Minibinder variants against a bacterial putative pre-16S rRNA nuclease

Our target was a putative pre-16S rRNA nuclease from bacteria. Its binding site centred on an exposed strand edge, with hydrophobic side chains alongside and loops and helices around it. Every structure and outcome here was a computer prediction, and none was measured.

The target sequence: MNILGVDYGKNKIGLAWLQTSLDIILPFGLVIEKTREEQLRKLAKIIKEENIDKIVFGWPITLEDMTENKNTERIKKFAEDLYKLTNKEFEFVDERLTTAEARNMEGDASLDEKSAMLILKTFLDVK

The starting minibinder, 69 residues long: QIPHETLIVTDFTREGLAKVVRRFLQVIDEETGGGLSDEETRERFLETVKLFPIEFRPVLIAVYPIVVQ

Structure prediction before any mutation:
């Protein structure tokens, strides 16, 4: 199964790729578009061309904000719109500590890609 | 059954790509019980590399002979 990890942000979307039979996580680029519609269109194209089976987003939940907030609503709406375009199932994982961990990761991948890789790592660890 | 450690590849140096190829060989060996010839292993690797993103397939194929030498 090919799973796309998505670190959603207003300006940059970080991507990571997981192959579940091989247990390999890779950095998978950035989506940098000026509009939400272009972000969706580019992601939908990637999902089709790379035969992505499932998408995993992060929930940016803090300890004080254990409930949904404005950022989680934005990500949820984006995931729902992407589902409408692709018909690929999605889920969310807790990413409260991923930014700090991403800064400590070695290698040439961007911070946004590293965050997406940790989203996929969290997805595997919860399973 | 022996769980794999997740291979997190943070760079695409020769060493990083070699780790990916070794994970392919590990999985092939597990699925086949280690009974494949060198040529059968290579053919299985070439099929399995198709699971990877399109842009990574040629570099993994190029690194394969280095790993198995």

In the starting model, the binder's Leu7 and Val9 formed backbone hydrogen bonds with the target's strand at Asp23 and Ile25. The binder's first helix covered target Leu22, while its Phe52, Pro53 and Phe56 lay against a patch made of target Trp17, Leu26 and Phe28. Each design was made from the current lead, meaning the best so far, and compared with it.

If histidine 4 to arginine and valine 9 to isoleucine were introduced into the binder, the prediction went, binding would stay about the same. Arg4 traded a hydrogen bond to target Asp23 for a salt bridge and reached the backbone of target Ser21. Ile9, branched like valine, kept the strand pairing and the contact with target Leu26. Neither mutation was kept.

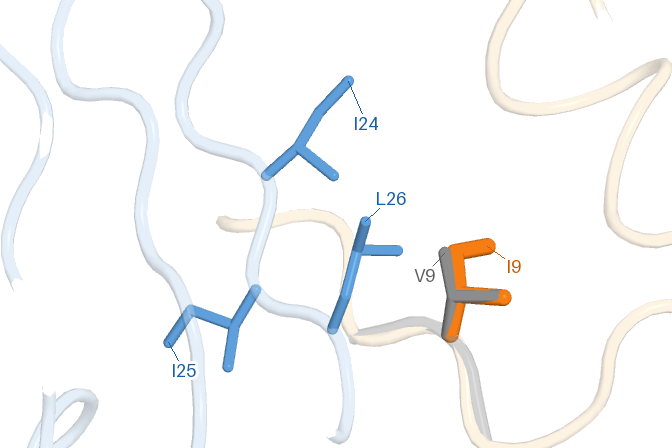
Valine 9 to isoleucine beside target Ile24, Ile25 and Leu26, with the old side chain gray, the new one orange and the target blue. The close-ups each come from a single predicted structure, whose polar contacts are dashed; only those that persist from model to model count as bonds in the text.

Under leucine 51 to lysine, the modelled interface became neither stronger nor weaker, and the lead stood. This residue in the binder's second helix lost its contact with target Gln19 but kept its backbone hydrogen bond to target Asn2, suggesting that the leucine side chain contributed little.

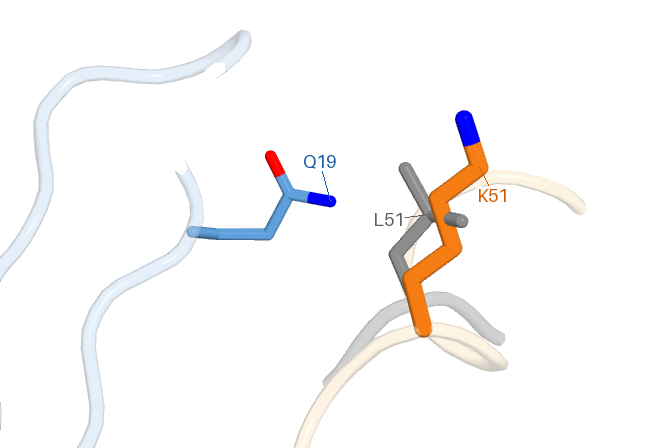
Leucine 51 to lysine near target Gln19.

Next came leucine 7 to methionine with phenylalanine 56 to leucine: predicted binding improved, and this design became the current lead. Met7 preserved the strand pairing and still rested on target Ile24. In the third helix, Leu56 only grazed target Leu26, where phenylalanine had covered both Leu26 and Phe28. Binder Asp11 also met target Asp108, but the contacts offered no clear reason for the gain.

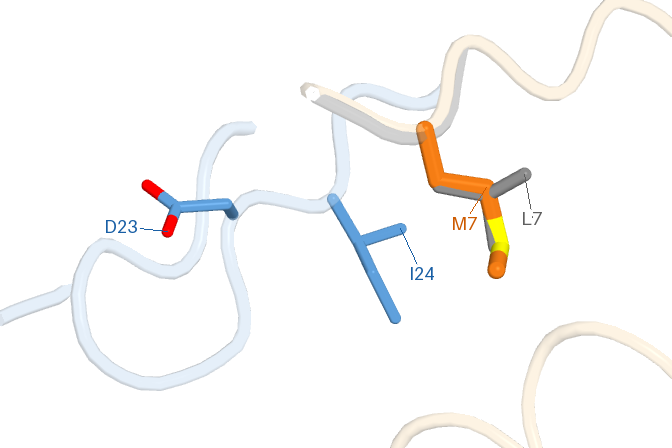
Leucine 7 to methionine beside target Asp23 and Ile24.

With methionine 7 to arginine in place, the binder was predicted to fall far short of the current lead. It could not be placed reliably, so there were no new contacts to read. Plausibly, a charged side chain was a poor partner for the target's hydrophobic Ile24.

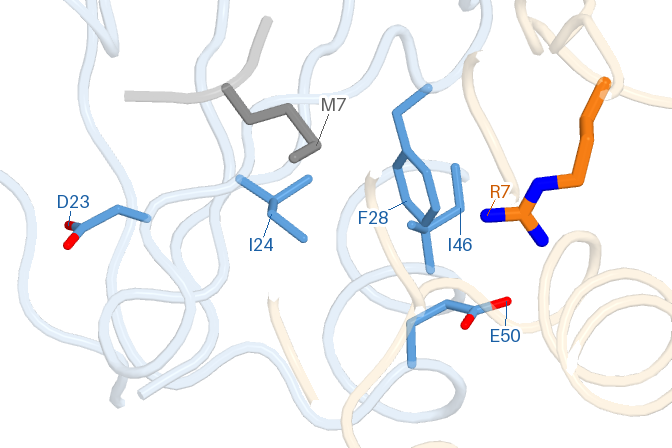
Methionine 7 to arginine, overlaid on the earlier pose near target Asp23, Ile24 and Phe28.

The valine 27 to serine mutation reduced predicted affinity and was dropped. Valine, in the first helix, had nestled against target Leu22, whereas the small, polar serine hardly reached it. Binder Phe24 lost that leucine too, and binder His4 lost its hydrogen bond to target Asp23. Poorer hydrophobic cover seemed the likely cost.

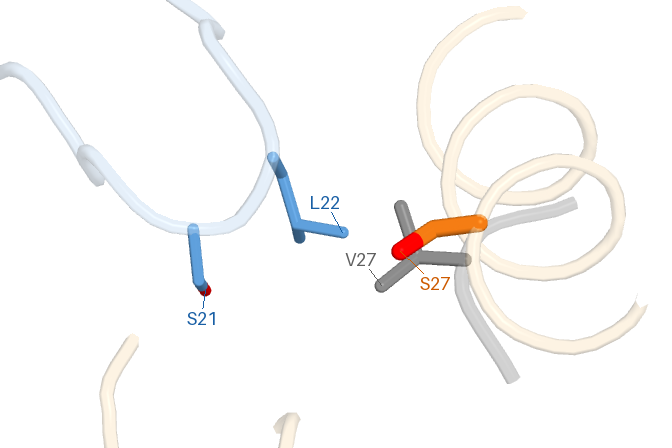
Valine 27 to serine beside target Ser21 and Leu22.

For phenylalanine 52 to valine with isoleucine 54 to threonine, computed affinity showed no real departure from the current lead, which stayed. In the binder's loop, Val52 kept target Trp17 but gave up target Gln19, Leu22 and Leu26. Thr54 added a hydrogen bond to target Glu50 alongside the existing backbone one. A loss and a gain may have cancelled.

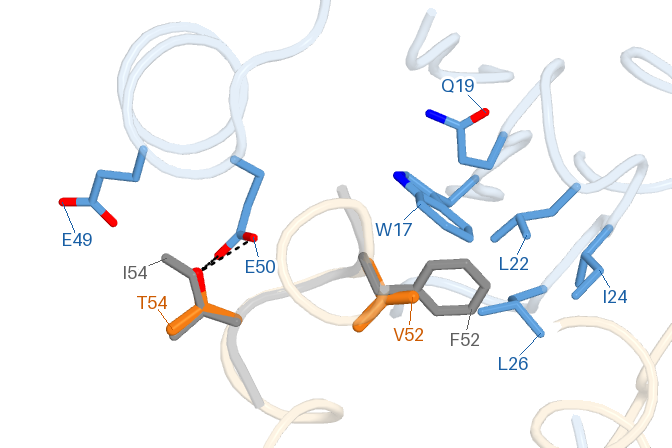
Phenylalanine 52 to valine and isoleucine 54 to threonine, with target Trp17, Leu22, Leu26 and Glu50.

If the mutation was methionine 7 to leucine, binding was expected to improve, and this became the current lead. Both side chains touched target Ile24 with the same strand pairing, so the contacts did not explain the preference. Notice, though, that this lead differed from the start only by phenylalanine 56 to leucine, which isolated that mutation as a predicted gain.

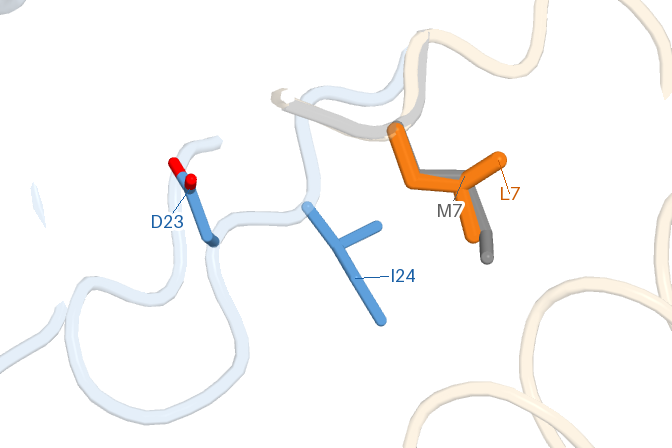
Methionine 7 to leucine beside target Asp23 and Ile24.

Under glutamate 5 to asparagine and isoleucine 8 to tyrosine, the predicted interface became weaker. Binder position 5 only brushed target Asp23 either way. On the strand, Tyr8 added target Ile25 and Met117 to its contact with Lys121, while binder Thr6 lost that lysine. The ring may have crowded its surroundings, though neither mutation was tested alone.

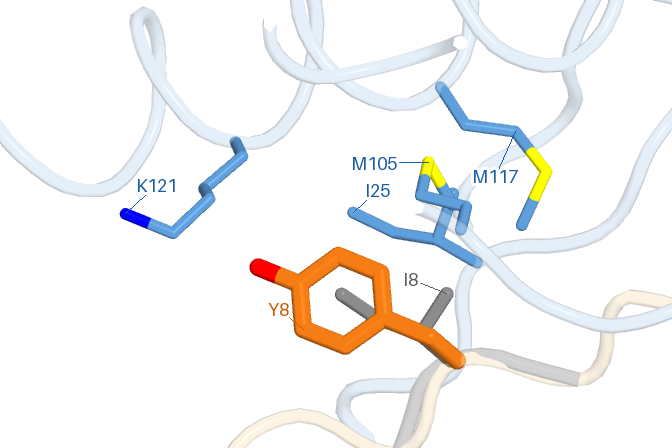
Isoleucine 8 to tyrosine among target Ile25, Met105, Met117 and Lys121.

Then valine 27 to alanine: computed binding deteriorated sharply against the current lead. Alanine scarcely reached target Leu22, and a renewed contact there from binder Phe24 did not compensate. Since alanine and serine both lost ground, the problem was probably missing bulk more than added polarity.

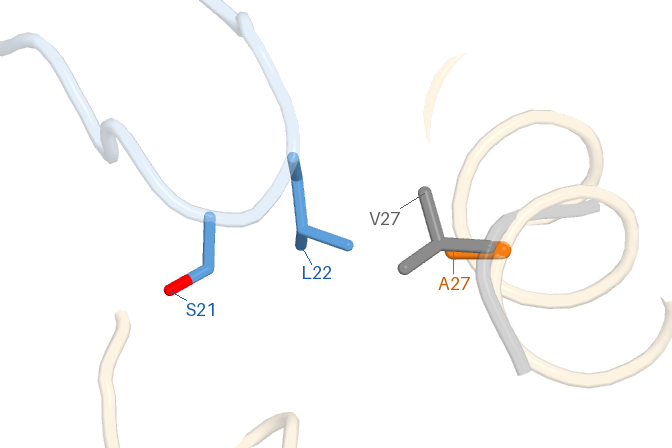
Valine 27 to alanine beside target Ser21 and Leu22.

With phenylalanine 24 to histidine and leucine 51 to methionine in place, the binder greatly underperformed the current lead in the prediction. Both new side chains leaned on target Leu22, which Phe24 had only skimmed, but position 51 lost its backbone hydrogen bond to target Asn2. Binder Leu7 also left target Ile24, and binder Thr10 lost its backbone bond to target Asp108, suggesting a disturbance across the interface.

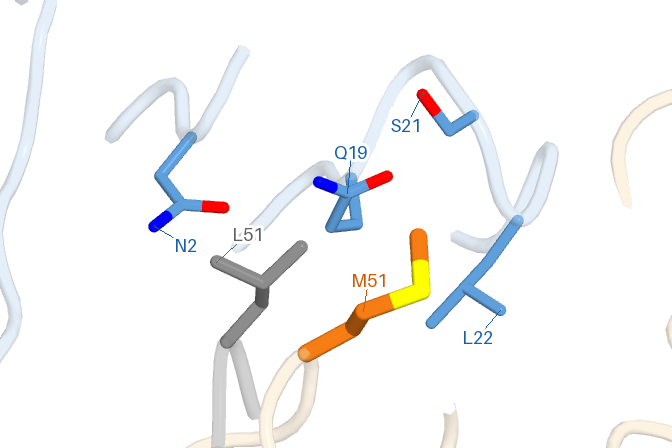
Leucine 51 to methionine near target Asn2, Gln19, Ser21 and Leu22.

The aspartate 11 to tyrosine and proline 53 to tyrosine mutations together greatly reduced predicted affinity. In the lead, Asp11 had sat against target Asp108, and Pro53 against target Trp17, Leu26 and Phe28. No trustworthy arrangement emerged for this design, so either bulky ring, or both, could have been responsible.

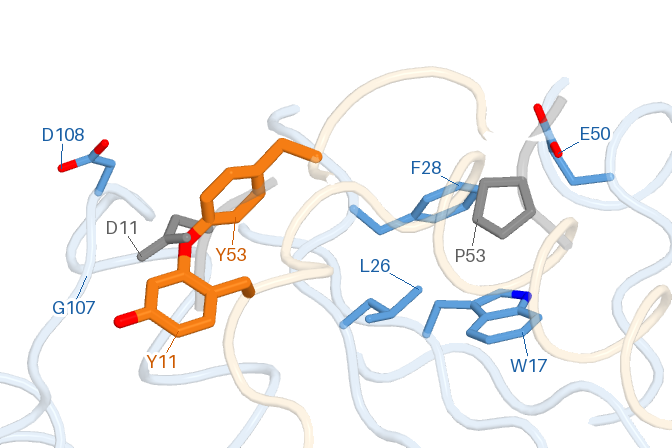
Aspartate 11 to tyrosine and proline 53 to tyrosine, overlaid on the earlier pose near target Trp17, Phe28 and Asp108.

For threonine 10 to proline with proline 53 to leucine, the affinity forecast was a steep decline, again without a dependable structure. Thr10 had hydrogen-bonded to the target's backbone at Glu106, Asp108 and Ala109. Proline lacks an amide hydrogen and could have disrupted that network. However, this design and the previous one both removed binder Pro53, which left that loss equally suspect.

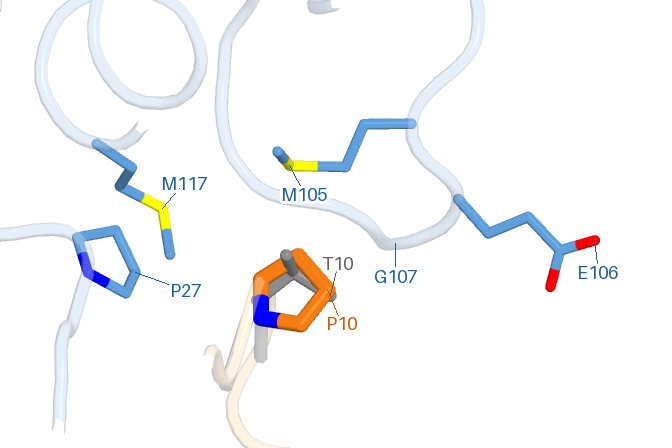
Threonine 10 to proline near target Pro27, Glu106, Gly107 and Met117.

If phenylalanine 52 to threonine and arginine 57 to phenylalanine were introduced, binding was predicted to weaken. Thr52 retained target Trp17 but lost target Leu22 and Leu26, while binder position 57 made no lasting contact either way. Lost packing was a plausible cause, but valine had shed similar contacts without a net penalty, so threonine's polarity or the accompanying mutations may have made the difference.

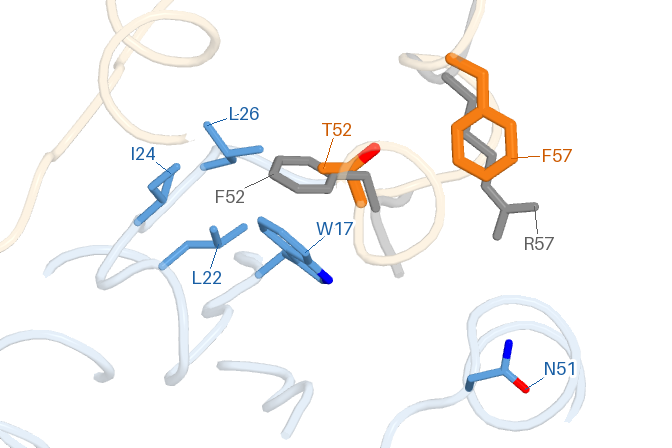
Phenylalanine 52 to threonine and arginine 57 to phenylalanine, with target Trp17, Leu22, Leu26 and Asn51.

Under isoleucine 54 to proline, the modelled interface became much weaker. At the start of the third helix, Ile54 had both touched target Glu50 and hydrogen-bonded to it through the backbone. Proline cannot donate that bond and made only glancing contact. Threonine had preserved the bond in a design that held level, which pointed to the backbone amide as the important feature.

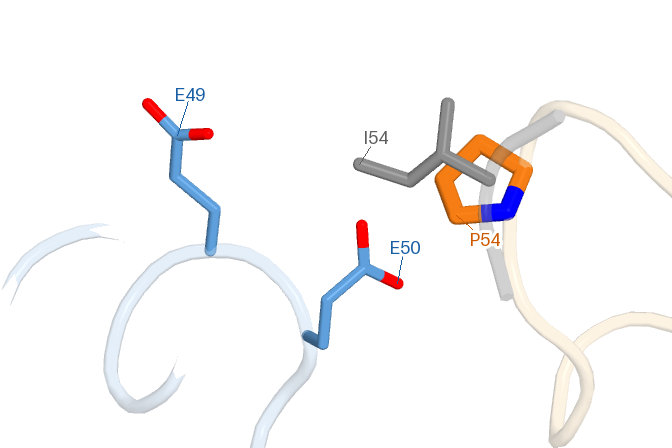
Isoleucine 54 to proline beside target Glu49 and Glu50.

Then threonine 6 to arginine with isoleucine 8 to methionine: predicted binding fell far below the current lead. Thr6 had touched target Asp23, Ile25 and Lys121. Arg6 left them for target Leu124 and a salt bridge with target Asp125, while Met8 spread from target Lys121 onto Ile25 and Met117, as tyrosine had. The new contacts apparently could not replace the fit of the compact, branched pair.

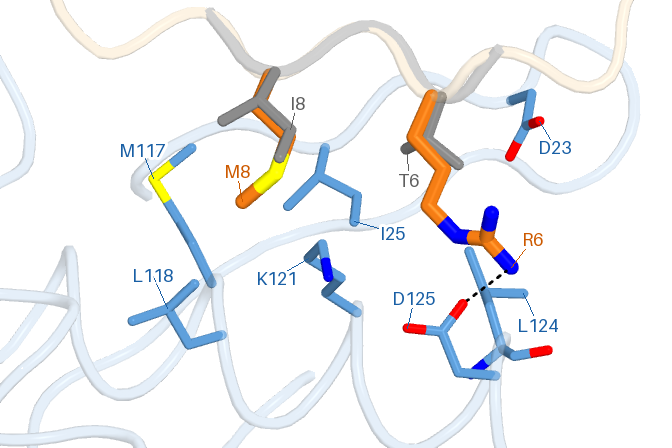
Threonine 6 to arginine and isoleucine 8 to methionine, with target Ile25, Met117, Lys121, Leu124 and Asp125.

With proline 3 to lysine and arginine 42 to leucine in place, the binder roughly matched the current lead in predicted binding. Neither position, one in the opening loop and one in the second helix, engaged the target consistently before or after. The lead was unchanged.

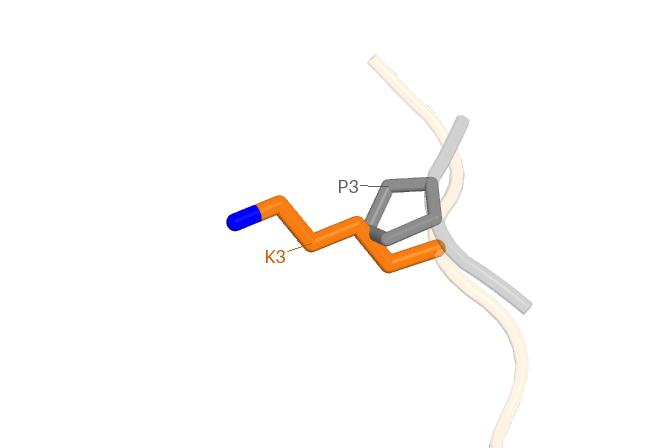
Proline 3 to lysine, with no target residue close enough to draw.

The valine 9 to leucine and aspartate 11 to tyrosine mutations cut computed affinity severely. Leu9 lost the backbone pairing with target Ile25 and shifted its packing from target Leu26 to Ile25 and Met117. Tyr11 spread over the target loop around Glu106, while binder Thr10 lost its backbone bond to target Asp108. Extra side-chain contact seemed a poor exchange for backbone bonds, whichever mutation was responsible.

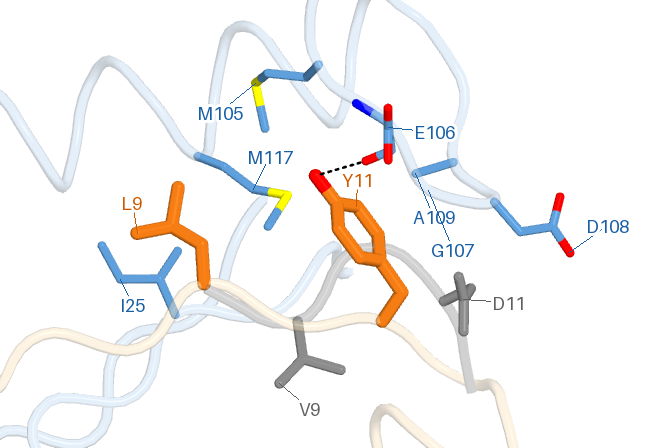
Valine 9 to leucine and aspartate 11 to tyrosine, with target Ile25, Glu106, Asp108 and Met117.

For aspartate 11 to serine with phenylalanine 24 to isoleucine, the affinity prediction was an improvement, and both were carried into the current lead. Asp11 had held a negative charge close to the target's negative Asp108, whereas neutral serine hydrogen-bonded to that residue's backbone. The binder's new Ile24 settled against target Leu22, which phenylalanine had only skimmed, and binder Thr48 joined it. Less repulsion, closer packing or both could have helped.

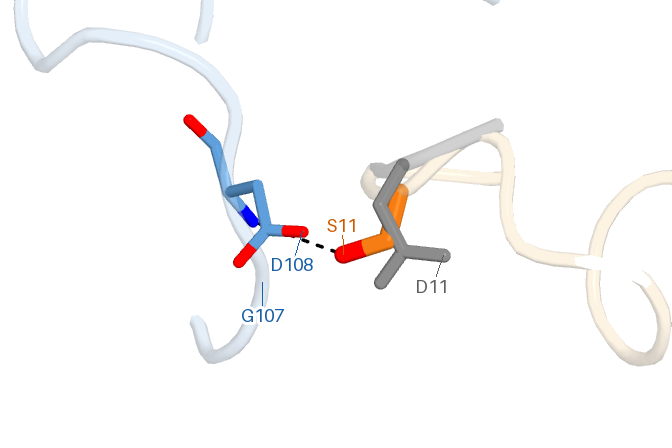
Aspartate 11 to serine beside target Gly107 and Asp108.

If glutamate 55 to alanine was introduced, binding was expected to stay about the same. Neither side chain at this third-helix position had a persistent partner on the target, and the mutation was not kept.

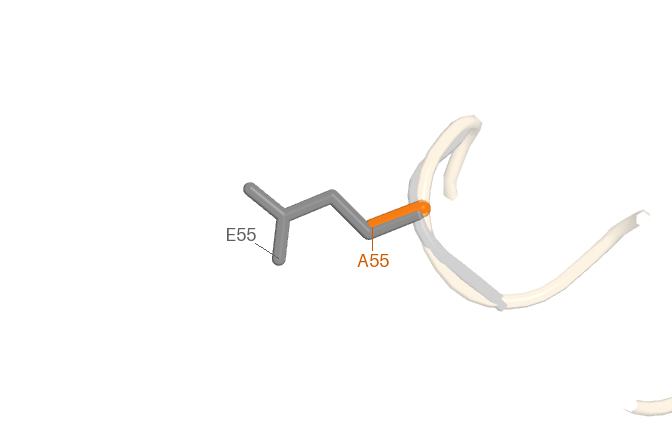
Glutamate 55 to alanine, with no target residue close enough to draw.

The best design overall therefore carried aspartate 11 to serine, phenylalanine 24 to isoleucine and phenylalanine 56 to leucine. Its predicted binding was far better than the start's, and its interface was modelled with confidence.

Its sequence: QIPHETLIVTSFTREGLAKVVRRILQVIDEETGGGLSDEETRERFLETVKLFPIELRPVLIAVYPIVVQ

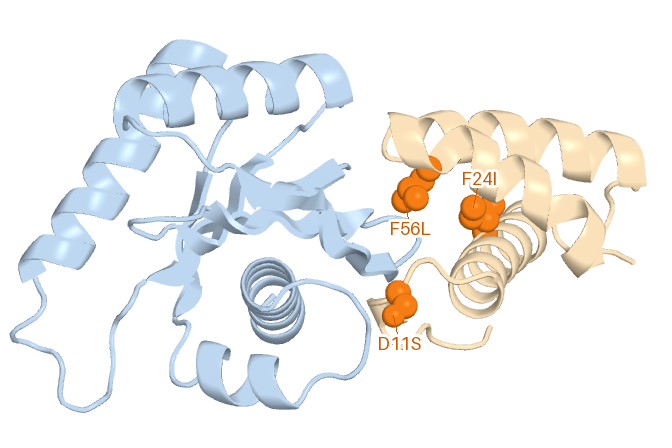
The whole final complex, with the target pale blue, the binder pale orange and the side chains that differ from the start as orange spheres.

So what did this target want from a binder? The predictions favored intact backbone hydrogen bonds, from binder positions 7 and 9 to the target's strand, from Thr10 to the target loop around Asp108, and from position 54 to target Glu50. Along the binder's strand and its flanking loops, they favored leucine at 7, valine or isoleucine at 9, and compact, branched residues at 6 and 8.

They also favored hydrophobic cover for target Leu22, most clearly from binder Val27, and they preferred isoleucine at binder position 24 together with a small, neutral serine at 11. Binder Phe52 and Pro53 remained on the patch around target Trp17, while leucine did better than phenylalanine at 56. Binder positions 3, 42 and 55 appeared tolerant. The clearest things to avoid were arginine at 7, a smaller side chain at 27 and proline at 54. Tyrosine at 11 and replacements for Pro53 also fared badly, though only ever alongside another mutation.